# A nanobody on the C-terminal edge of an integron protein

## The starting design and how it sat

The target is a protein annotated as Integron from *Stenotrophomonas ginsengisoli*, and the sequence used here may be a single domain of it. The binder is a nanobody, a single antibody domain that recognises its target mostly through three loops, CDR1, CDR2 and CDR3. The structures and the affinity changes on this page were all computed, so laboratory experiments could tell a different story.

Target sequence: MTCALTLLAACSSPAAAAPEAQPVWVGEQPDLDACGGLGQISGNGPQAVHAGPGNQHAVIARLQPGTPAWLCDSAGDGQWIGIVHADDPDQDCGVSVAVPTHQPYRGPCRSGWVRATAVQLLAG

Starting nanobody: QVQLVESGGGLVQAGGSLRLSCTASGRTDNIQAMAWFRQAPGKEREFLATVDWSTGNTYYMDSVKGRFTISRDKGKNTVYLQMDSLKPEDTAVYYCTALELLGRFRSYWGQGTQVTVSS

Here is the predicted structure of the unmutated complex.
Amino acid sequence: MTCALTLLAACSSPAAAAPEAQPVWVGEQPDLDACGGLGQISGNGPQAVHAGPGNQHAVIARLQPGTPAWLCDSAGDGQWIGIVHADDPDQDCGVSVAVPTHQPYRGPCRSGWVRATAVQLLAG
Amino acid sequence: QVQLVESGGGLVQAGGSLRLSCTASGRTDNIQAMAWFRQAPGKEREFLATVDWSTGNTYYMDSVKGRFTISRDKGKNTVYLQMDSLKPEDTAVYYCTALELLGRFRSYWGQGTQVTVSS
């Protein structure tokens, strides 16, 4: 009977582990900006920012349409865009200068992943 | 690498029209968008309009909406800026840009073309 109670507890499906966060990578070459694109959040309402490139990754922020974002990384054949963004438009995120190695973003701003359809490309 | 060559700038009277062209060459298969910026003397570069390369969807700043039209011809790798109802304050160097995604985002800029609108 104790095993049956343990089996009843074991019969509850264990919660699937959340997928690992995937950092946004920046940097490329010594004479190029760490993030090569500029965009803004688009759509009819707030857009989810995920901890990794995919719906299975936790939502870590929601951004209003019109929010500027640096476009740094991509995944899923371009369906997911790794962005860097700040609440304060005057905040220097350290991505408009060269970062000479390919590395995870570790600057003072926030980073994460949005669907490509959630971003209006503005070019550079 | 992507090279961008603008043309079509010049002198035009206020109220007139001008069409800018910009042709991309080189590694063009991964261009995601092309856009127009301008820079007037003593001012910072100003974004004007962009076109999504695959869908043709466009986006405009309010300052030019209704007067400027961005369009593209994928077969010629060319973006256009049709500028109508020109005003003296439209006087600037106009820059074509391209946004490439090949693993990572990269931006390319043309040399610029001067547009001068006389009163």

Residues are numbered sequentially along each chain as shown, not by an antibody numbering scheme.

In the starting model, the nanobody sat on a surface made largely of the target's strands, together with the target's last few residues. The centre of that surface was greasy. The target's L121, L122 and A123 lay under the binder's A33 (CDR1), F47 (framework), Y59 (CDR2) and L99 (CDR3). Next to them, the binder's F105, in CDR3, packed against the target's G36, L71, C72 and I81. The rim was more polar: Y59 hydrogen-bonded to the target's Q40, S107 bonded to the target's G36, and R106 formed a salt bridge with the target's E28.

Each variant below was built on the parent sequence, meaning the best design up to that point. A change was carried forward only if its variant became the new parent.

## CDR2 position 52 and CDR3 position 104

The first variant combined D52N in CDR2 with R104I in CDR3. D52 had no steady contact with the target. R104 was busier: its side chain hydrogen-bonded to the backbone of the target's G27 and to the target's H102, and it also packed against H102. Predicted affinity was higher with the two changes together, and both were carried forward. N52 still made no steady contact, while I104 left H102 and lay against the target's E28 and Q29. One possible reason is that an uncharged side chain gives up less when it leaves water for a protein surface. The two changes were not separated, so neither can be credited alone.

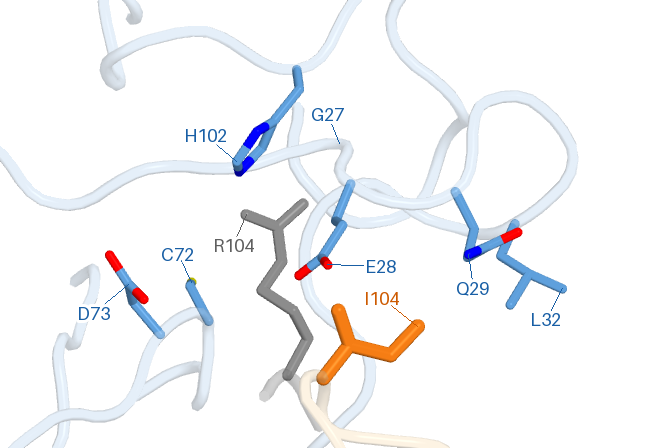
Close-up of R104I, with the old side chain in gray, the new one in orange and the target's residues, including E28, Q29 and H102, in blue. Only one of the repeated predictions is pictured each time, with dashes for its possible hydrogen bonds; some don't hold up in repeat predictions, and the text doesn't count them.

## The floor of the site: CDR1 and CDR2

A33K replaced a small CDR1 residue that packed on the target's L121. Predicted affinity was much lower, and the parent sequence stayed as it was. The model could no longer place the complex with confidence, so K33 has no contacts that can be described. Lysine is far larger than alanine and carries a charge, both of which probably sat badly against a leucine.

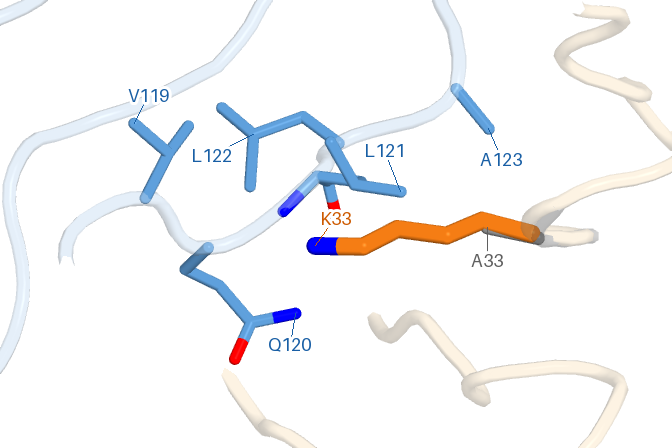
Close-up of A33K, laid onto the parent's pose, with the target's Q120, L121, L122 and A123.

T50Y came next, in CDR2. T50 only grazed the target, brushing Q120, L121, L122 and A123. The variant's predicted affinity was much lower than the parent's, and T50 was kept. No reliable arrangement emerged for Y50. Tyrosine is much bulkier than threonine, and the likely trouble was a lack of room for it over the target's final residues.

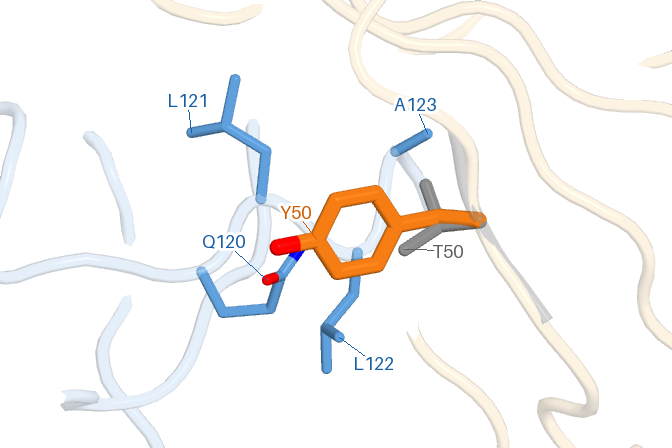
Close-up of T50Y, laid onto the parent's pose, with the target's Q120, L121, L122 and A123.

The following variant paired Q32P in CDR1 with R106L in CDR3. Q32 made only slight contact with the target's L121. R106, which had bridged to E28 in the starting design, packed on the target's L32 in the parent sequence. With both changes, predicted affinity was much lower, and neither was kept. The binding pose became uncertain, so the contacts cannot show which change did the harm. Proline restricts the backbone and may have disturbed CDR1, but that is only a possibility.

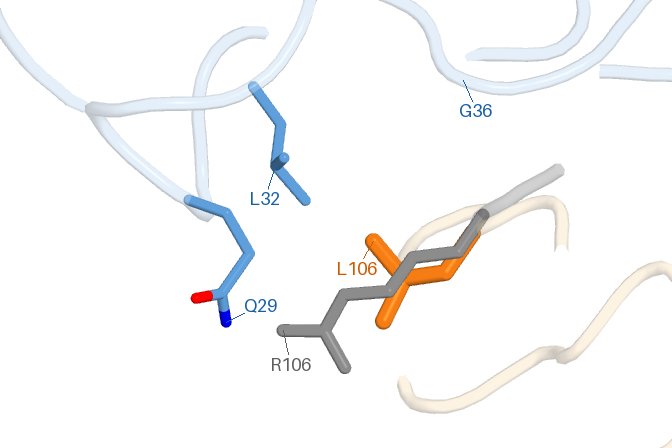
Close-up of R106L, with the target's Q29, L32 and G36.

A33F returned to the alanine that packed on the target's L121, this time putting an uncharged aromatic ring in its place. Again predicted affinity was much lower, and A33 remained in the parent sequence. The complex was not placed confidently. Since phenylalanine has no charge, the feature it shared with lysine was size, which suggests that the space at position 33 was tight.

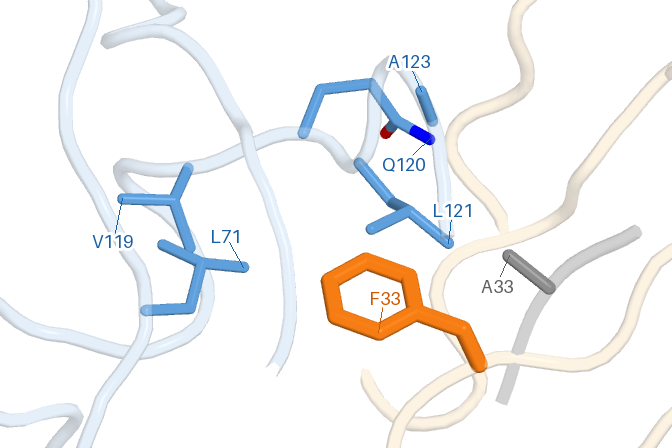
Close-up of A33F, with the target's L71, V119, Q120, L121 and A123.

## The greasy centre and its polar edge

Y59F removed a single hydroxyl group from CDR2. Y59 hydrogen-bonded to the target's Q40 and packed on Q40, Q120 and L122. Predicted affinity was lower, though this was not a collapse, and the parent kept its tyrosine. F59 held all three packing contacts but lost the hydrogen bond, which probably accounts for at least part of the drop. There were shifts elsewhere too. The binder's S107 lost its backbone pairing with the target's G36 and turned to G124, packing there and bonding to its backbone, while the binder's F37 lost its contact with G124.

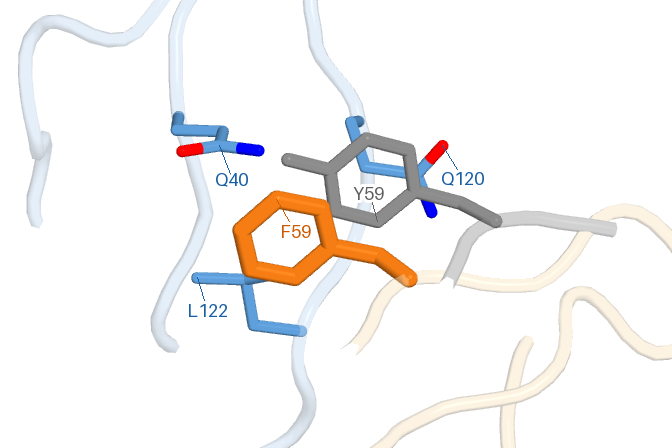
Close-up of Y59F, with the target's Q40, Q120 and L122.

L99H changed a CDR3 leucine that packed on the target's L121 and A123. The result was a much lower predicted affinity, so L99 stayed. The model offered no dependable position for H99. Histidine is more polar than leucine, and probably made a poor partner for this greasy patch.

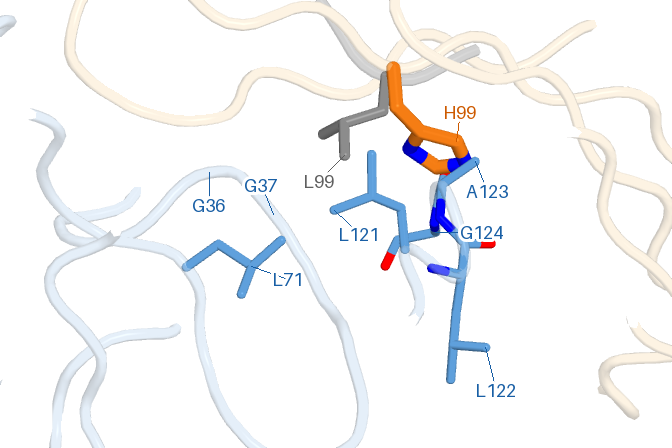
Close-up of L99H, laid onto the parent's pose, with target residues including G36, L71, L121, L122 and A123.

A35L enlarged another small CDR1 residue, one that just reached the target's L122 and A123. Predicted affinity was much lower here as well, and the change was dropped. Confidence in the pose was lost. Leucine suits greasy surroundings, so bulk is a likelier culprit than polarity.

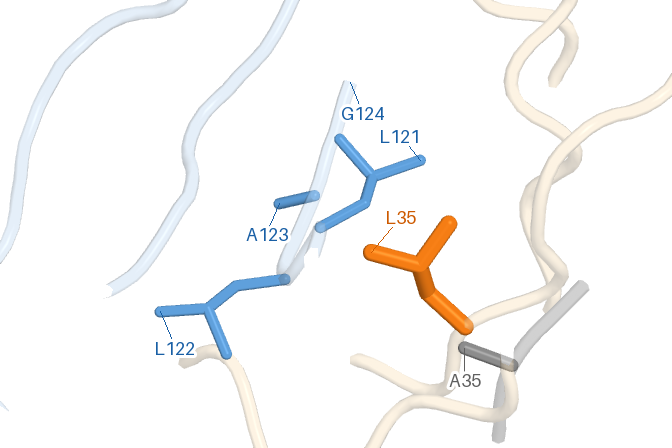
Close-up of A35L, with the target's L121, L122, A123 and G124.

## Positions 33 and 106, then 52 and 100

One variant joined A33W to R106D. In the parent, A33 packed on the target's L121 and R106 on the target's L32. Together the changes gave a much lower predicted affinity, and the parent sequence was unchanged. Neither new side chain could be placed reliably. Tryptophan is the largest residue of all, so crowding at position 33 may again have been involved, but R106D also reversed a charge, and the pair was not separated.

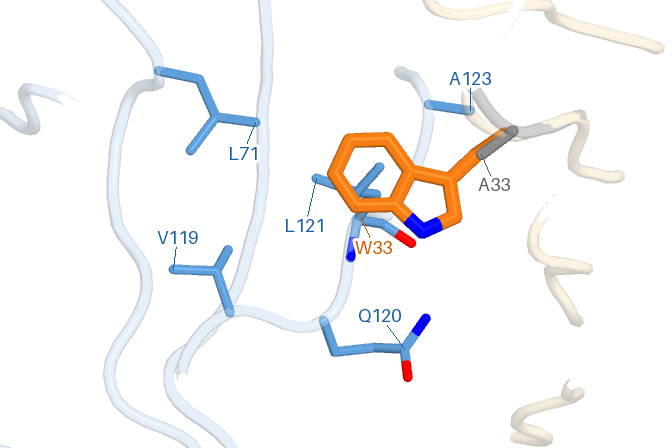
Close-up of A33W, laid onto the parent's pose, with the target's L71, V119, Q120, L121 and A123.

N52S and E100V were then made together. Neither N52 in CDR2 nor E100 in CDR3 had a steady contact with the target. Even so, predicted affinity was much lower, and both changes were discarded. S52 and V100 did not touch the target steadily either. Around them, the binder's F105 gained a backbone-to-backbone hydrogen bond with the target's G36, while F37 lost its packing on G124 and R106 its packing on L32. Those modest rearrangements do not explain so large a drop.

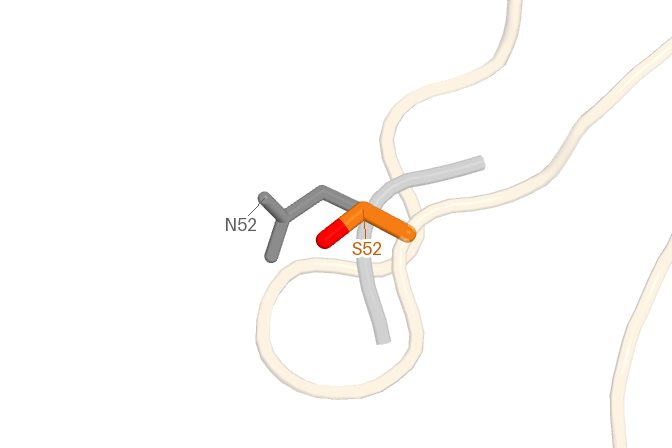
Close-up of N52S, where no target residue is close enough to be drawn.

## The aromatic anchor in CDR3

Y59S and F105H altered two aromatic residues at once. Y59 held the target's Q40, Q120 and L122 as before, and F105 packed on G36, L71, C72 and I81. Predicted affinity was much lower, and both original residues remained. The model did not settle on a trustworthy pose. Each change swapped a large ring for something smaller and, at position 105, more polar, so lost greasy packing is a reasonable guess. How much each contributed is unknown.

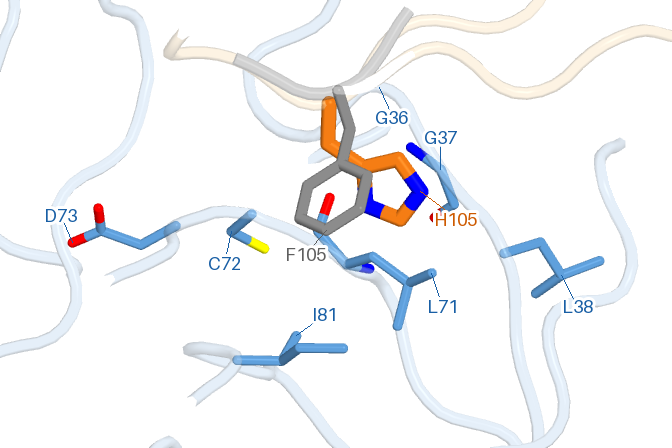
Close-up of F105H, laid onto the parent's pose, with target residues including G36, L71, C72, D73 and I81.

F105W changed the same CDR3 position alone, replacing the phenylalanine that packed on the target's G36, L71, C72 and I81. Predicted affinity was higher, and W105 joined the parent sequence. The tryptophan kept all four contacts, added packing on D73 and L121, and formed a side-chain hydrogen bond to the backbone of D73. Its larger ring system, which also carries a polar N–H group, probably suited this mostly greasy surface with polar backbone close by.

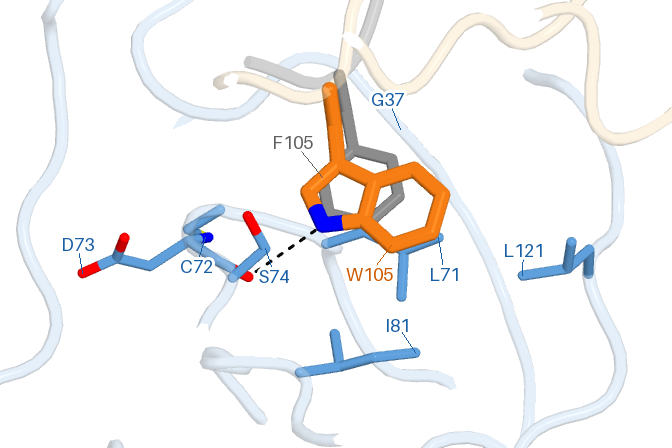
Close-up of F105W, with target residues including L71, C72, D73, I81 and L121.

## Neighbouring CDR3 contacts

L99I and S107D were tested as a pair. L99 packed on the target's L121 and A123, while S107 bonded to the target's G36 through both its backbone and its side chain. Predicted affinity was much lower, and neither change was retained. No contacts could be assigned with confidence to I99 or D107. Isoleucine is as greasy as leucine but differently shaped, whereas aspartate brings a negative charge. The charge may have been the greater disturbance, although nothing here isolates it.

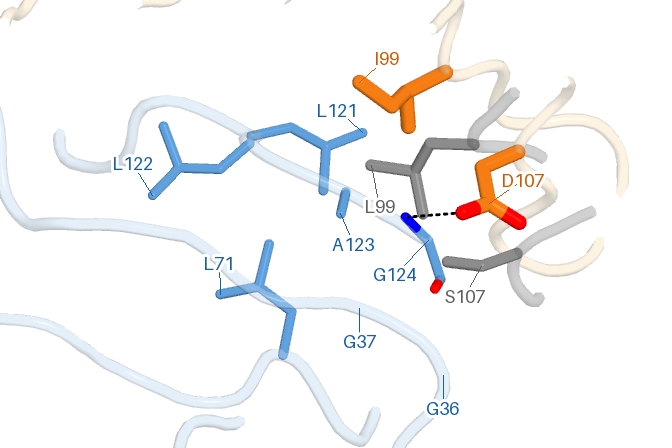
Close-up of L99I and S107D, with target residues including G36, L121, A123 and G124.

I104Y revisited the CDR3 position where isoleucine packed on the target's E28 and Q29. Predicted affinity was higher, and Y104 replaced I104 in the parent sequence. The tyrosine touched the same two target residues, so the contact partners alone do not explain the gain. A broader aromatic surface with a polar end may simply have covered this mixed patch better.

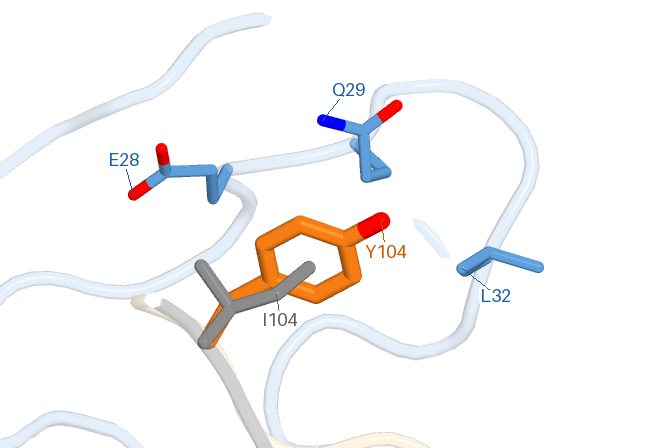
Close-up of I104Y, with the target's E28, Q29 and L32.

Another variant combined Y59E in CDR2 with Y104R in CDR3. Y59 bonded to the target's Q40 and packed on Q40, Q120 and L122, and Y104 lay against E28 and Q29. Predicted affinity was lower, and both tyrosines stayed. E59 packed only on Q120, while R104 swung back to the target's H102, packing on it and hydrogen-bonding to it. The binder's T50 also gained packing on Q120. Losing tyrosine's contacts at position 59 probably hurt, but the share due to each change cannot be separated.

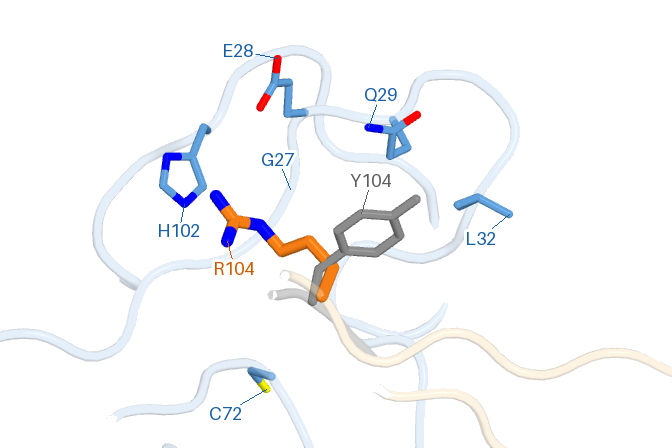
Close-up of Y104R, with target residues including E28, Q29, L32 and H102.

## The final design

The best design was the parent sequence carrying D52N, R104Y and F105W relative to the start. Its predicted affinity was much higher than that of the starting design, and its modelled interface was confident.

Final nanobody: QVQLVESGGGLVQAGGSLRLSCTASGRTDNIQAMAWFRQAPGKEREFLATVNWSTGNTYYMDSVKGRFTISRDKGKNTVYLQMDSLKPEDTAVYYCTALELLGYWRSYWGQGTQVTVSS

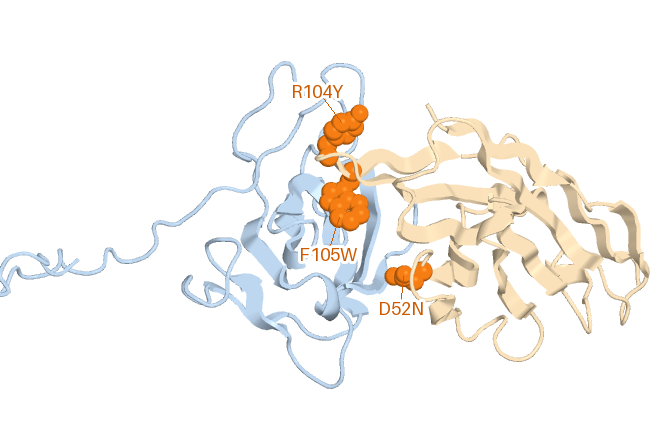
The whole final complex, with the target in pale blue, the binder in pale orange and the side chains that differ from the start as orange spheres.

## What this target wants from a binder

The predictions favored a large aromatic side chain at position 105, where the target offers a greasy surface around L71, C72 and I81 with the backbone of D73 within reach. Tryptophan did better than phenylalanine. Histidine fared badly, though only alongside Y59S.

Position 104 favored an uncharged side chain against the target's E28 and Q29. Tyrosine was preferred to isoleucine in a direct comparison. The case against arginine is less certain, because every swap involving it came with a second change.

Position 59 favored tyrosine, which combined broad packing with a hydrogen bond to the target's Q40. Phenylalanine, which kept the packing but not the bond, was the clean comparison. Serine and glutamate also lost ground, each with another change present.

Beneath the binder's loops, the predictions favored small side chains at positions 33, 35 and 50. Bulk there was consistently costly, with or without a charge. Leucine at position 99 suited the target's L121 and A123, and a polar histidine did not. Isoleucine remains unresolved, since it was tested only with S107D.

The evidence is thinner elsewhere. Keeping S107 near the target's G36 and R106 near L32 looks prudent, but both were changed only in combination. Position 52 made no steady contact, and its own effect was never isolated. For a new binder to this surface, the predictions favor broad aromatic packing from CDR3, a tyrosine reaching Q40, and slim residues over the target's last few positions, while avoiding bulk in that tight floor and polar groups against its leucines.